# Tuning a helical minibinder against a tryptophan and arginine surface

A tryptophan dominates this site. It lies on a helix of the target, with arginines along the same helix and a strand beside it. The target is a DUF2092 domain-containing protein from Natrialbaceae, and the sequence shown may be only one domain of it.

Target: MIAGQLALLAEAAADPLENHHDQTGRALEVEETQTYLGDDLTIQSGMVAGEVPQEEERVLLDGHEIETETRNVTRRVASEWVADVDGEGWILAEQTHTSGLEHEPDWPFNDFSRFAGPEIAPVQLKPWEFVRNQRDADRTWTVEMVTQESNLDDTTIEWGNGALKSKATDADVGVALTTFWRDTHVRLVIYSSGYLAIWEPAEMEPELLGRFIHEEIVPIATFDDDADVEEDEGAEQTTLEDSGAEA

Starting binder: SEKRAKEVVQIFLDRMRDKNKKTIKENGKLTSKDYLDILKETVMEMINSLNEEDLDDFLDFLIDVDMGMLINMLDQEVVKDENGEVILKFKGQ

Backbone model:
Amino acid sequence: MIAGQLALLAEAAADPLENHHDQTGRALEVEETQTYLGDDLTIQSGMVAGEVPQEEERVLLDGHEIETETRNVTRRVASEWVADVDGEGWILAEQTHTSGLEHEPDWPFNDFSRFAGPEIAPVQLKPWEFVRNQRDADRTWTVEMVTQESNLDDTTIEWGNGALKSKATDADVGVALTTFWRDTHVRLVIYSSGYLAIWEPAEMEPELLGRFIHEEIVPIATFDDDADVEEDEGAEQTTLEDSGAEA
Amino acid sequence: SEKRAKEVVQIFLDRMRDKNKKTIKENGKLTSKDYLDILKETVMEMINSLNEEDLDDFLDFLIDVDMGMLINMLDQEVVKDENGEVILKFKGQ
């Protein structure tokens, strides 16, 4: 299974990524670079490594007693990535969260911002435009599942007060589907949060994966709206309430 | 056509209403979780069963709709039950 979080650069990088190692144990390593001059596309892949804080419980047996203590440690983490930073400006980083890293939800993109130069921002994907694009491409496709993540509980509570339309529309919607792309049977799920997973094929060469992201995912990606932060700006919400009768 | 687009949306709303009514009849209430589960199921069924033209109209609807608009189109309201749980009711019930 191929799984990762997509991010966009606020503007394309001037140059492709290069290897970087700092004194704090953070590293970016570029393993492959493939340039497609006819498409103005440079697909890179590699590894990013860093350190994240973590709490650890220790069991102490010395002194003839069983005791536990909590201590703070740092954990080294690494992620695989595929990117086109100097073309359209995107990065797919595999496993954007690891077990026990609840306090580092933005890793590894914070480290990418250090190394790439341009600001890197989370995205929204448009699941319904993705479905439309599969239909428009005149290929075999089927929706297998529509899903919503548990974060919809917060949206449901706010919705219950007749409140914030924008929070309801920011709910994480997932669409699982099968599509036949470039003679490849692709079975995947995409989430409006920018998370995606590919079950079939279970592995892709980085250049093929990068081409899939470039051709099929980036066109349905936009910068994340700041609806979760800017709700005190309610003038726009009032205007949107009147649009409910659109054809 | 605009007329056909409205018919497609009405089919979806009718399916939503029927499933919501069934849940209220069986469980005595329609929780927000029940509503979301019905929404997801109904959207998937529509997407996989509609022809190409009707699907395009339905996807345009899904892009534009939000939960507040959908609740109003279903003639529903959000209330709290006697235990403080958020539920959805049909207006006048």

The structures and binding outcomes described here all came from computer prediction; none was measured in a laboratory.

The tryptophan is W128, and the nearby arginines are R132 and R135. In the starting model, binder helix 3 set L59, L62 and I63 against W128, while D56 and D60 formed salt bridges with the arginines. Helix 2 placed V43 and I47 on W128 and ran K40 along the target strand at V146 and T147.

Each design below changed the incumbent, the best design so far. Try to guess each outcome from the chemistry before reading on.

## D60→Y and I71→Q

D60, on helix 3, formed a salt bridge with the target's R132. I71, on helix 4, had no steady target contact.

Assuming the binder acquired both changes, the complex was predicted to be far less stable, so the incumbent stayed. The model settled on no reliable placement, leaving no new contacts to read. A likely factor was the loss of the negative charge facing R132, which tyrosine cannot replace.

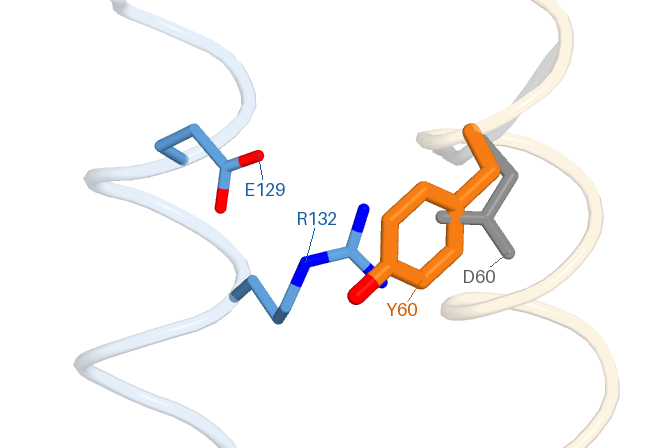
Close-up of D60→Y laid onto the earlier design's pose, with the old side chain in gray, the new one in orange and target residues E129 and R132 in blue. Each close-up shows one of several predicted models, with close polar atoms joined by dashes; the discussion ignores those that don't recur across predictions.

## L62→F and I71→L

L62, on helix 3, packed against the target's W128. I71 again had no steady partner on the target.

With both changes in place, predicted binding was weaker than for the incumbent, which was kept. The new pose was too uncertain to interpret. Phenylalanine is also hydrophobic, so its greater bulk beside W128 may have been the difficulty, though the change at 71 was not tested separately.

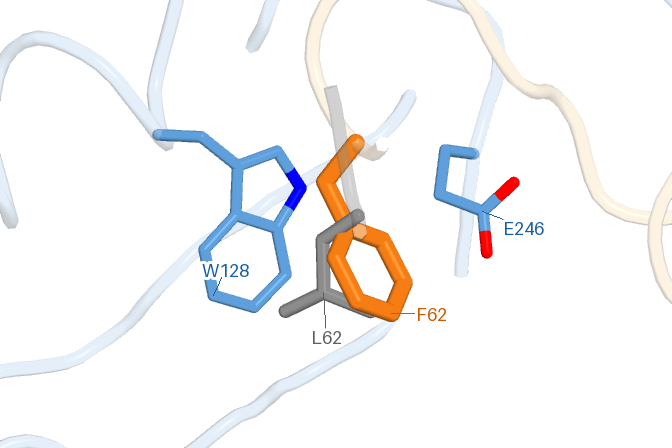
Close-up of L62→F, with target residues W128 and E246.

## K40→R and D57→Y

K40, on helix 2, packed along the target's V146, T147 and Q148. D57, on helix 3, made no steady target contact.

The variant with K40→R and D57→Y, scored against the target, showed a large predicted gain in affinity and became the incumbent. R40 kept all three neighbors, and its side chain added a hydrogen bond to the backbone of Q148. Y57 still touched nothing steadily. The pose shifted, bringing the binder's M44 onto V143 and E144. The added hydrogen bond may have helped, but the two changes were not separated.

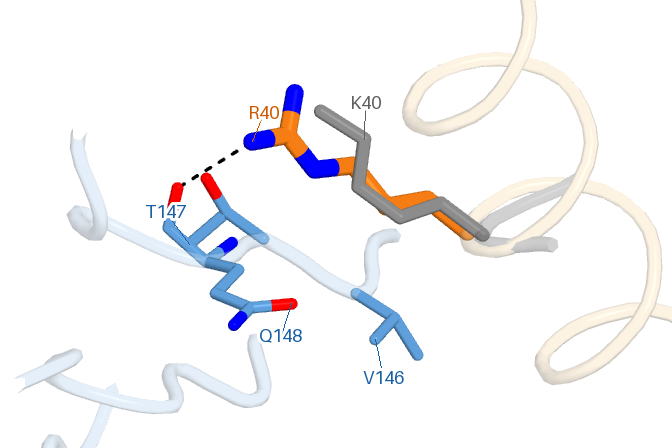
Close-up of K40→R, with target residues V146, T147 and Q148.

## D56→T and M67→S

D56, on helix 3, formed salt bridges with the target's R132 and R135. M67, on helix 4, only grazed Q148, L152 and A168.

Binding after these changes was predicted to be far worse than that of the incumbent, which remained in place. No dependable pose emerged. Threonine carries no charge, so losing the attraction to two arginines is a plausible cause.

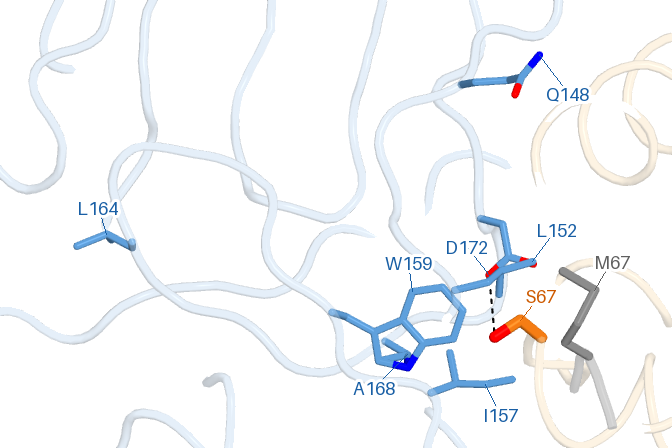
Close-up of M67→S, with target residues including Q148, L152 and A168.

## D56→E and Q76→L

D56 held the same two salt bridges, to R132 and R135. Q76, on the binder's strand 1, had no steady target contact.

The double mutant was predicted to bind the target more avidly than the incumbent, and it took over that role. Yet E56 made only light contact with R132, and L76 gained no steady partner. As the pose shifted, K33 packed on E149, L36 on T147 and L39 on M145, while R40 left V146 and I47 left W141 and V143. The new helix 2 contacts may have compensated, but the contacts do not settle which change mattered.

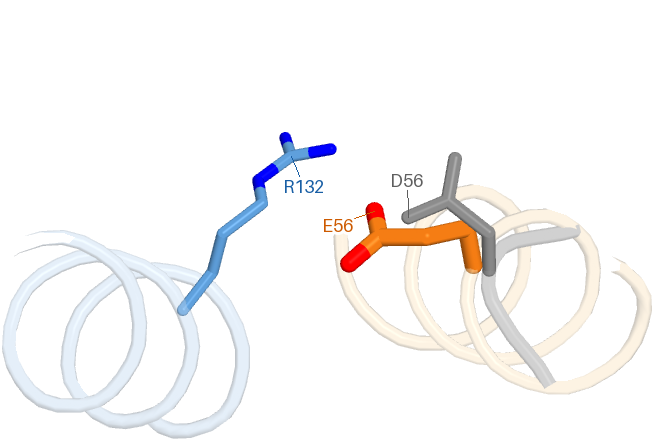
Close-up of D56→E, with the old binder laid onto the new pose and target residue R132 shown.

## L39→R and M44→I

Both residues sat on helix 2. L39 packed on the target's M145, and M44 packed on E144 and M145.

Introducing this pair was predicted to decrease affinity for the target greatly, so the incumbent stood. The model offered no trustworthy arrangement of the new side chains. Placing a charged arginine where leucine had met the hydrophobic M145 was probably unfavorable, although M44→I could have contributed.

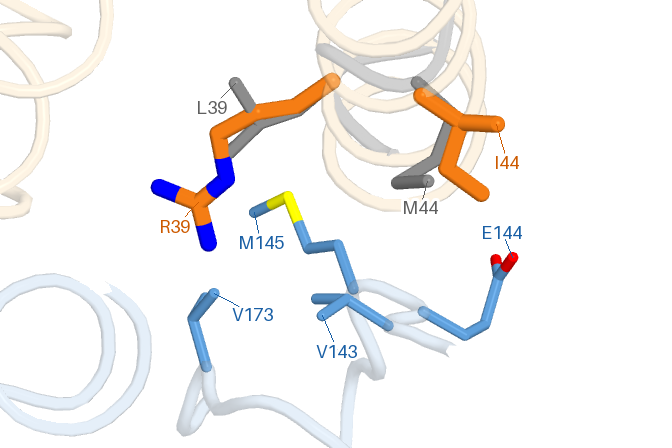
Close-up of L39→R and M44→I laid onto the earlier design's pose, with target residues V143, E144, M145 and V173.

## L62→N and M69→P

L62 still packed on W128. M69, on helix 4, had no steady target contact.

Assuming the binder acquired L62→N and M69→P, the complex was predicted to be much less stable, and the incumbent was retained. Its pose could not be read with confidence. Polar asparagine is a poor substitute for leucine against tryptophan, but proline can disrupt a helix, so the blame cannot be assigned.

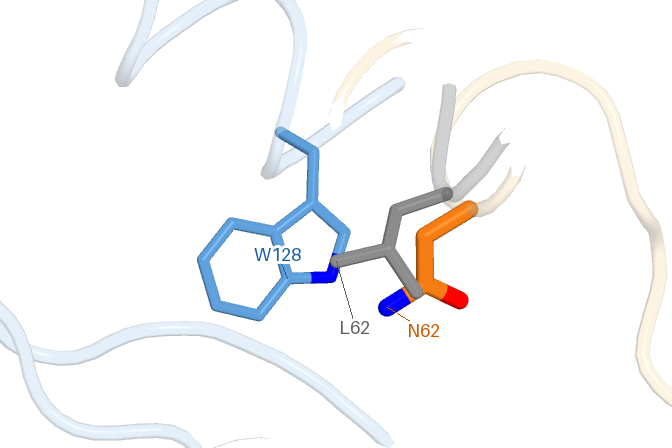
Close-up of L62→N laid onto the earlier design's pose, with target residue W128.

## K33→R and E56→D

K33, on helix 2, packed on the target's E149. E56 lightly touched R132, and this change returned position 56 to its original aspartate.

With both changes in place, predicted binding was far weaker than for the incumbent, which held. D56 recovered its salt bridges with R132 and R135, I47 regained W141 and V143, and R40 regained its hydrogen bond to the backbone of Q148. However, R33 lost E149, L36 lost T147, and L39 and R40 both lost M145. The lost helix 2 packing may have outweighed the recovered contacts, but the contacts alone do not explain so large a drop.

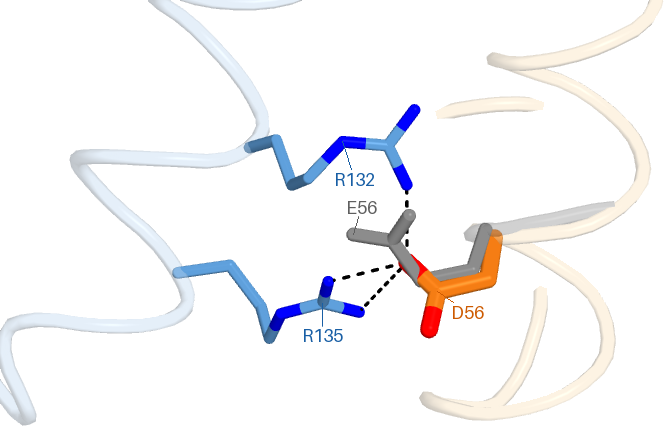
Close-up of E56→D, with the old binder laid onto the new pose and target residues R132 and R135 shown.

## I47→Y and N72→E

I47, on helix 2, packed on W128. N72, on helix 4, touched nothing steadily on the target.

The variant with I47→Y and N72→E, scored against the target, showed a predicted gain in affinity and became the incumbent. Y47 packed on W128, V131 and V143 and formed a hydrogen bond with R135; E72 remained without a steady contact. R40 returned to V146 and T147, while K33 left E149. Tyrosine's aromatic ring and polar hydroxyl plausibly suited this mix of tryptophan and arginine.

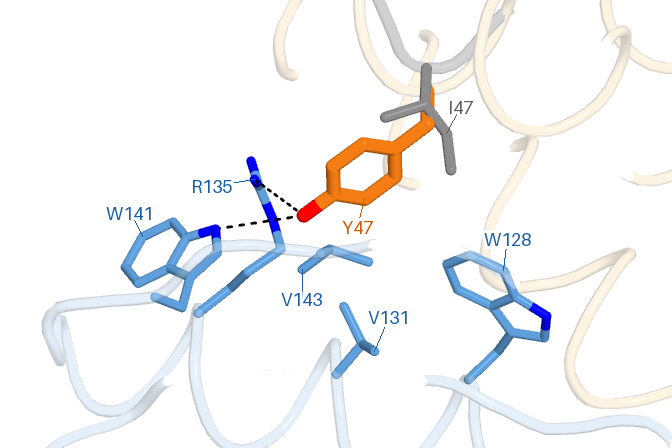
Close-up of I47→Y, with target residues W128, V131, R135, W141 and V143.

## E56→K and V78→I

In the new pose, E56 formed a salt bridge with R132, despite lying near the like-charged D136. V78, on strand 1, packed on A168.

Binding after these changes was predicted to be far worse than that of the incumbent, which was kept. No clear pose was available. Lysine would put positive charge beside R132, so repulsion is a reasonable inference, with the effect of V78→I unresolved.

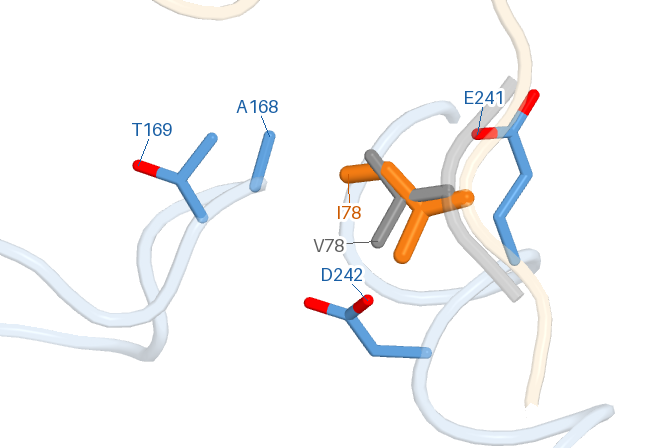
Close-up of V78→I laid onto the earlier design's pose, with target residues A168, T169, E241 and D242.

## M44→A and K80→I

M44 packed on E144 and M145. K80, on strand 1, formed a salt bridge with the target's D153.

The double mutant was predicted to bind the target far less avidly than the incumbent, which stayed. The predicted placement was too unsure to show what replaced those contacts. Together the changes removed a long hydrophobic side chain and a positive charge, either of which could have been costly.

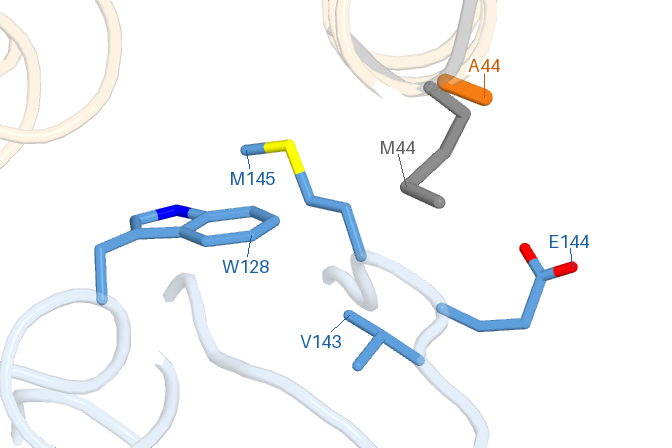
Close-up of M44→A laid onto the earlier design's pose, with target residues W128, V143, E144 and M145.

## V43→T and M67→F

V43, on helix 2, packed on W128 and M145. M67 now packed on T169.

Introducing this pair was predicted to leave affinity about unchanged, so the incumbent was not replaced. T43 kept both neighbors, and F67 kept T169 while adding A171, although the pose shifted. Threonine is similar in size to valine, which may be why its packing survived.

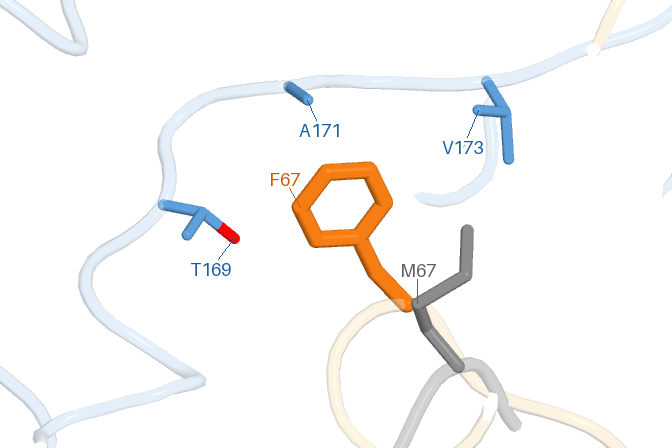
Close-up of M67→F, with target residues T169, A171 and V173.

## R40→I and K80→R

R40 packed on M145, V146 and T147 and formed a hydrogen bond with T147. K80 kept its salt bridge with D153.

Assuming the binder acquired both changes, the complex was predicted to be far less stable, and the incumbent remained. I40 only brushed V146 and Q148, while R80 lightly met D154 instead of pairing with D153. L36 lost T147 and A171, and L39 lost M145. Isoleucine cannot form the side-chain hydrogen bond arginine had made, a likely part of the loss.

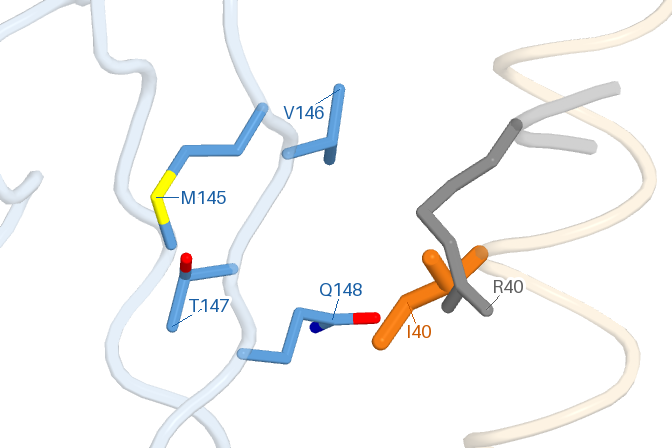
Close-up of R40→I, with target residues M145, V146, T147 and Q148.

## R40→K and N48→K

R40 had the same packing and hydrogen bond. N48, also on helix 2, had no steady target contact in the incumbent.

With both changes in place, predicted binding was far weaker than for the incumbent, which was retained. K40 merely skimmed T147, and K48 found no steady partner. L36 lost A171, even as S32 met L152, Y47 met W141 and E56 gained a salt bridge with R135. Lysine kept the positive charge, so charge alone seemed insufficient at position 40.

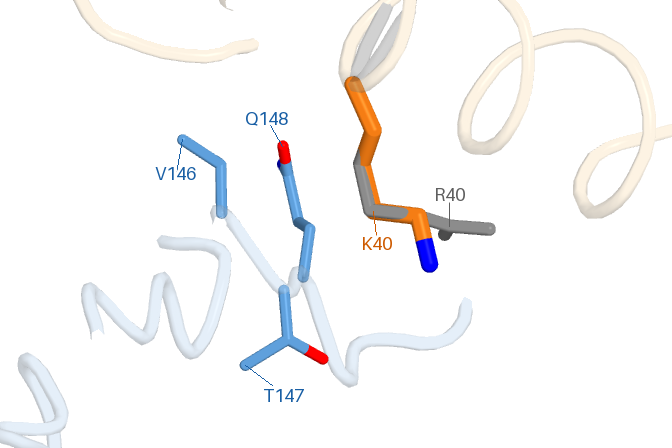
Close-up of R40→K, with the old binder laid onto the new pose and target residues V146, T147 and Q148 shown.

## L39→I and E77→D

L39 packed on M145. E77, on strand 1, had no steady target contact.

The variant with L39→I and E77→D, scored against the target, showed essentially no predicted change in affinity, and the incumbent stayed. I39 still packed on M145, D77 stayed without a steady contact, and the pose shifted. Both changes preserved the character of the side chain, hydrophobic at 39 and acidic at 77.

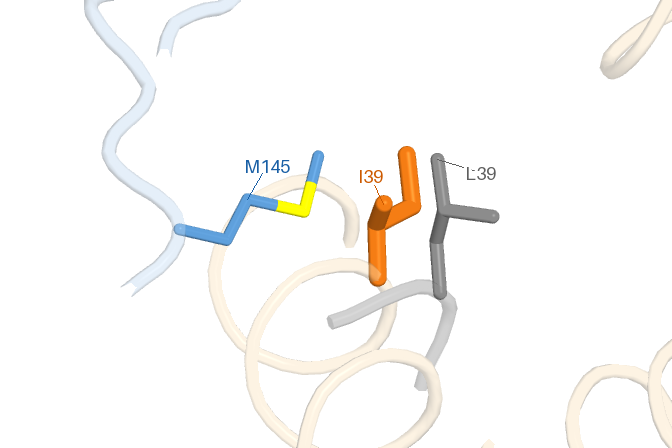
Close-up of L39→I, with target residue M145.

## The overall best

The best design was the one that introduced I47→Y and N72→E, which also carried K40→R, D57→Y, D56→E and Q76→L. Its predicted binding was far better than the starting binder's.

Final binder: SEKRAKEVVQIFLDRMRDKNKKTIKENGKLTSKDYLDILRETVMEMYNSLNEEDLEYFLDFLIDVDMGMLIEMLDLEVVKDENGEVILKFKGQ

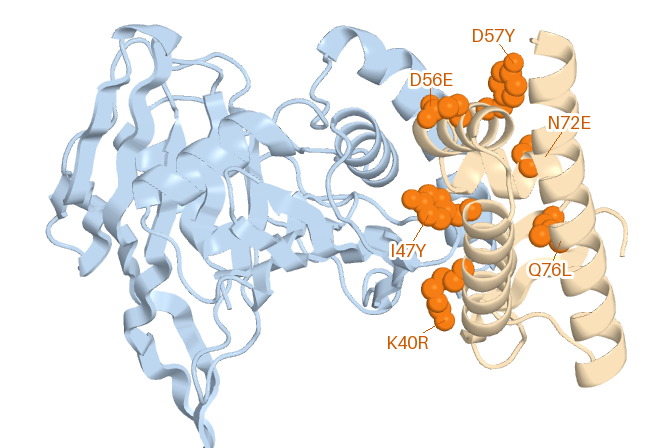
The whole final complex, with the target in pale blue, the binder in pale orange and the side chains that differ from the start as orange spheres.

## What this target wants from a binder

Around W128, the predictions favor tyrosine at 47 and leucine at 62. Both replacements at 62, one bulkier and one polar, came with predicted losses. L59 and I63 also packed there but were never varied.

Facing R132 and R135, they favor acids: aspartate at 60 and glutamate at 56. Uncharged or positive replacements accompanied large predicted losses. Aspartate at 56 also fared far worse when restored alongside K33→R, despite its salt bridges.

Along the strand, they favor arginine at 40, a hydrophobic residue at 39 and methionine at 44. Leucine and isoleucine looked interchangeable at 39, and valine and threonine at 43. At the edge, K80 paired with D153, while position 67 appeared to accept methionine or phenylalanine.

The predictions advise against removing acids near the arginines, placing charge at 39 or trimming 44. Every design combined two changes, so these remain leads to test one at a time, and whether any of these binders truly binds is unknown.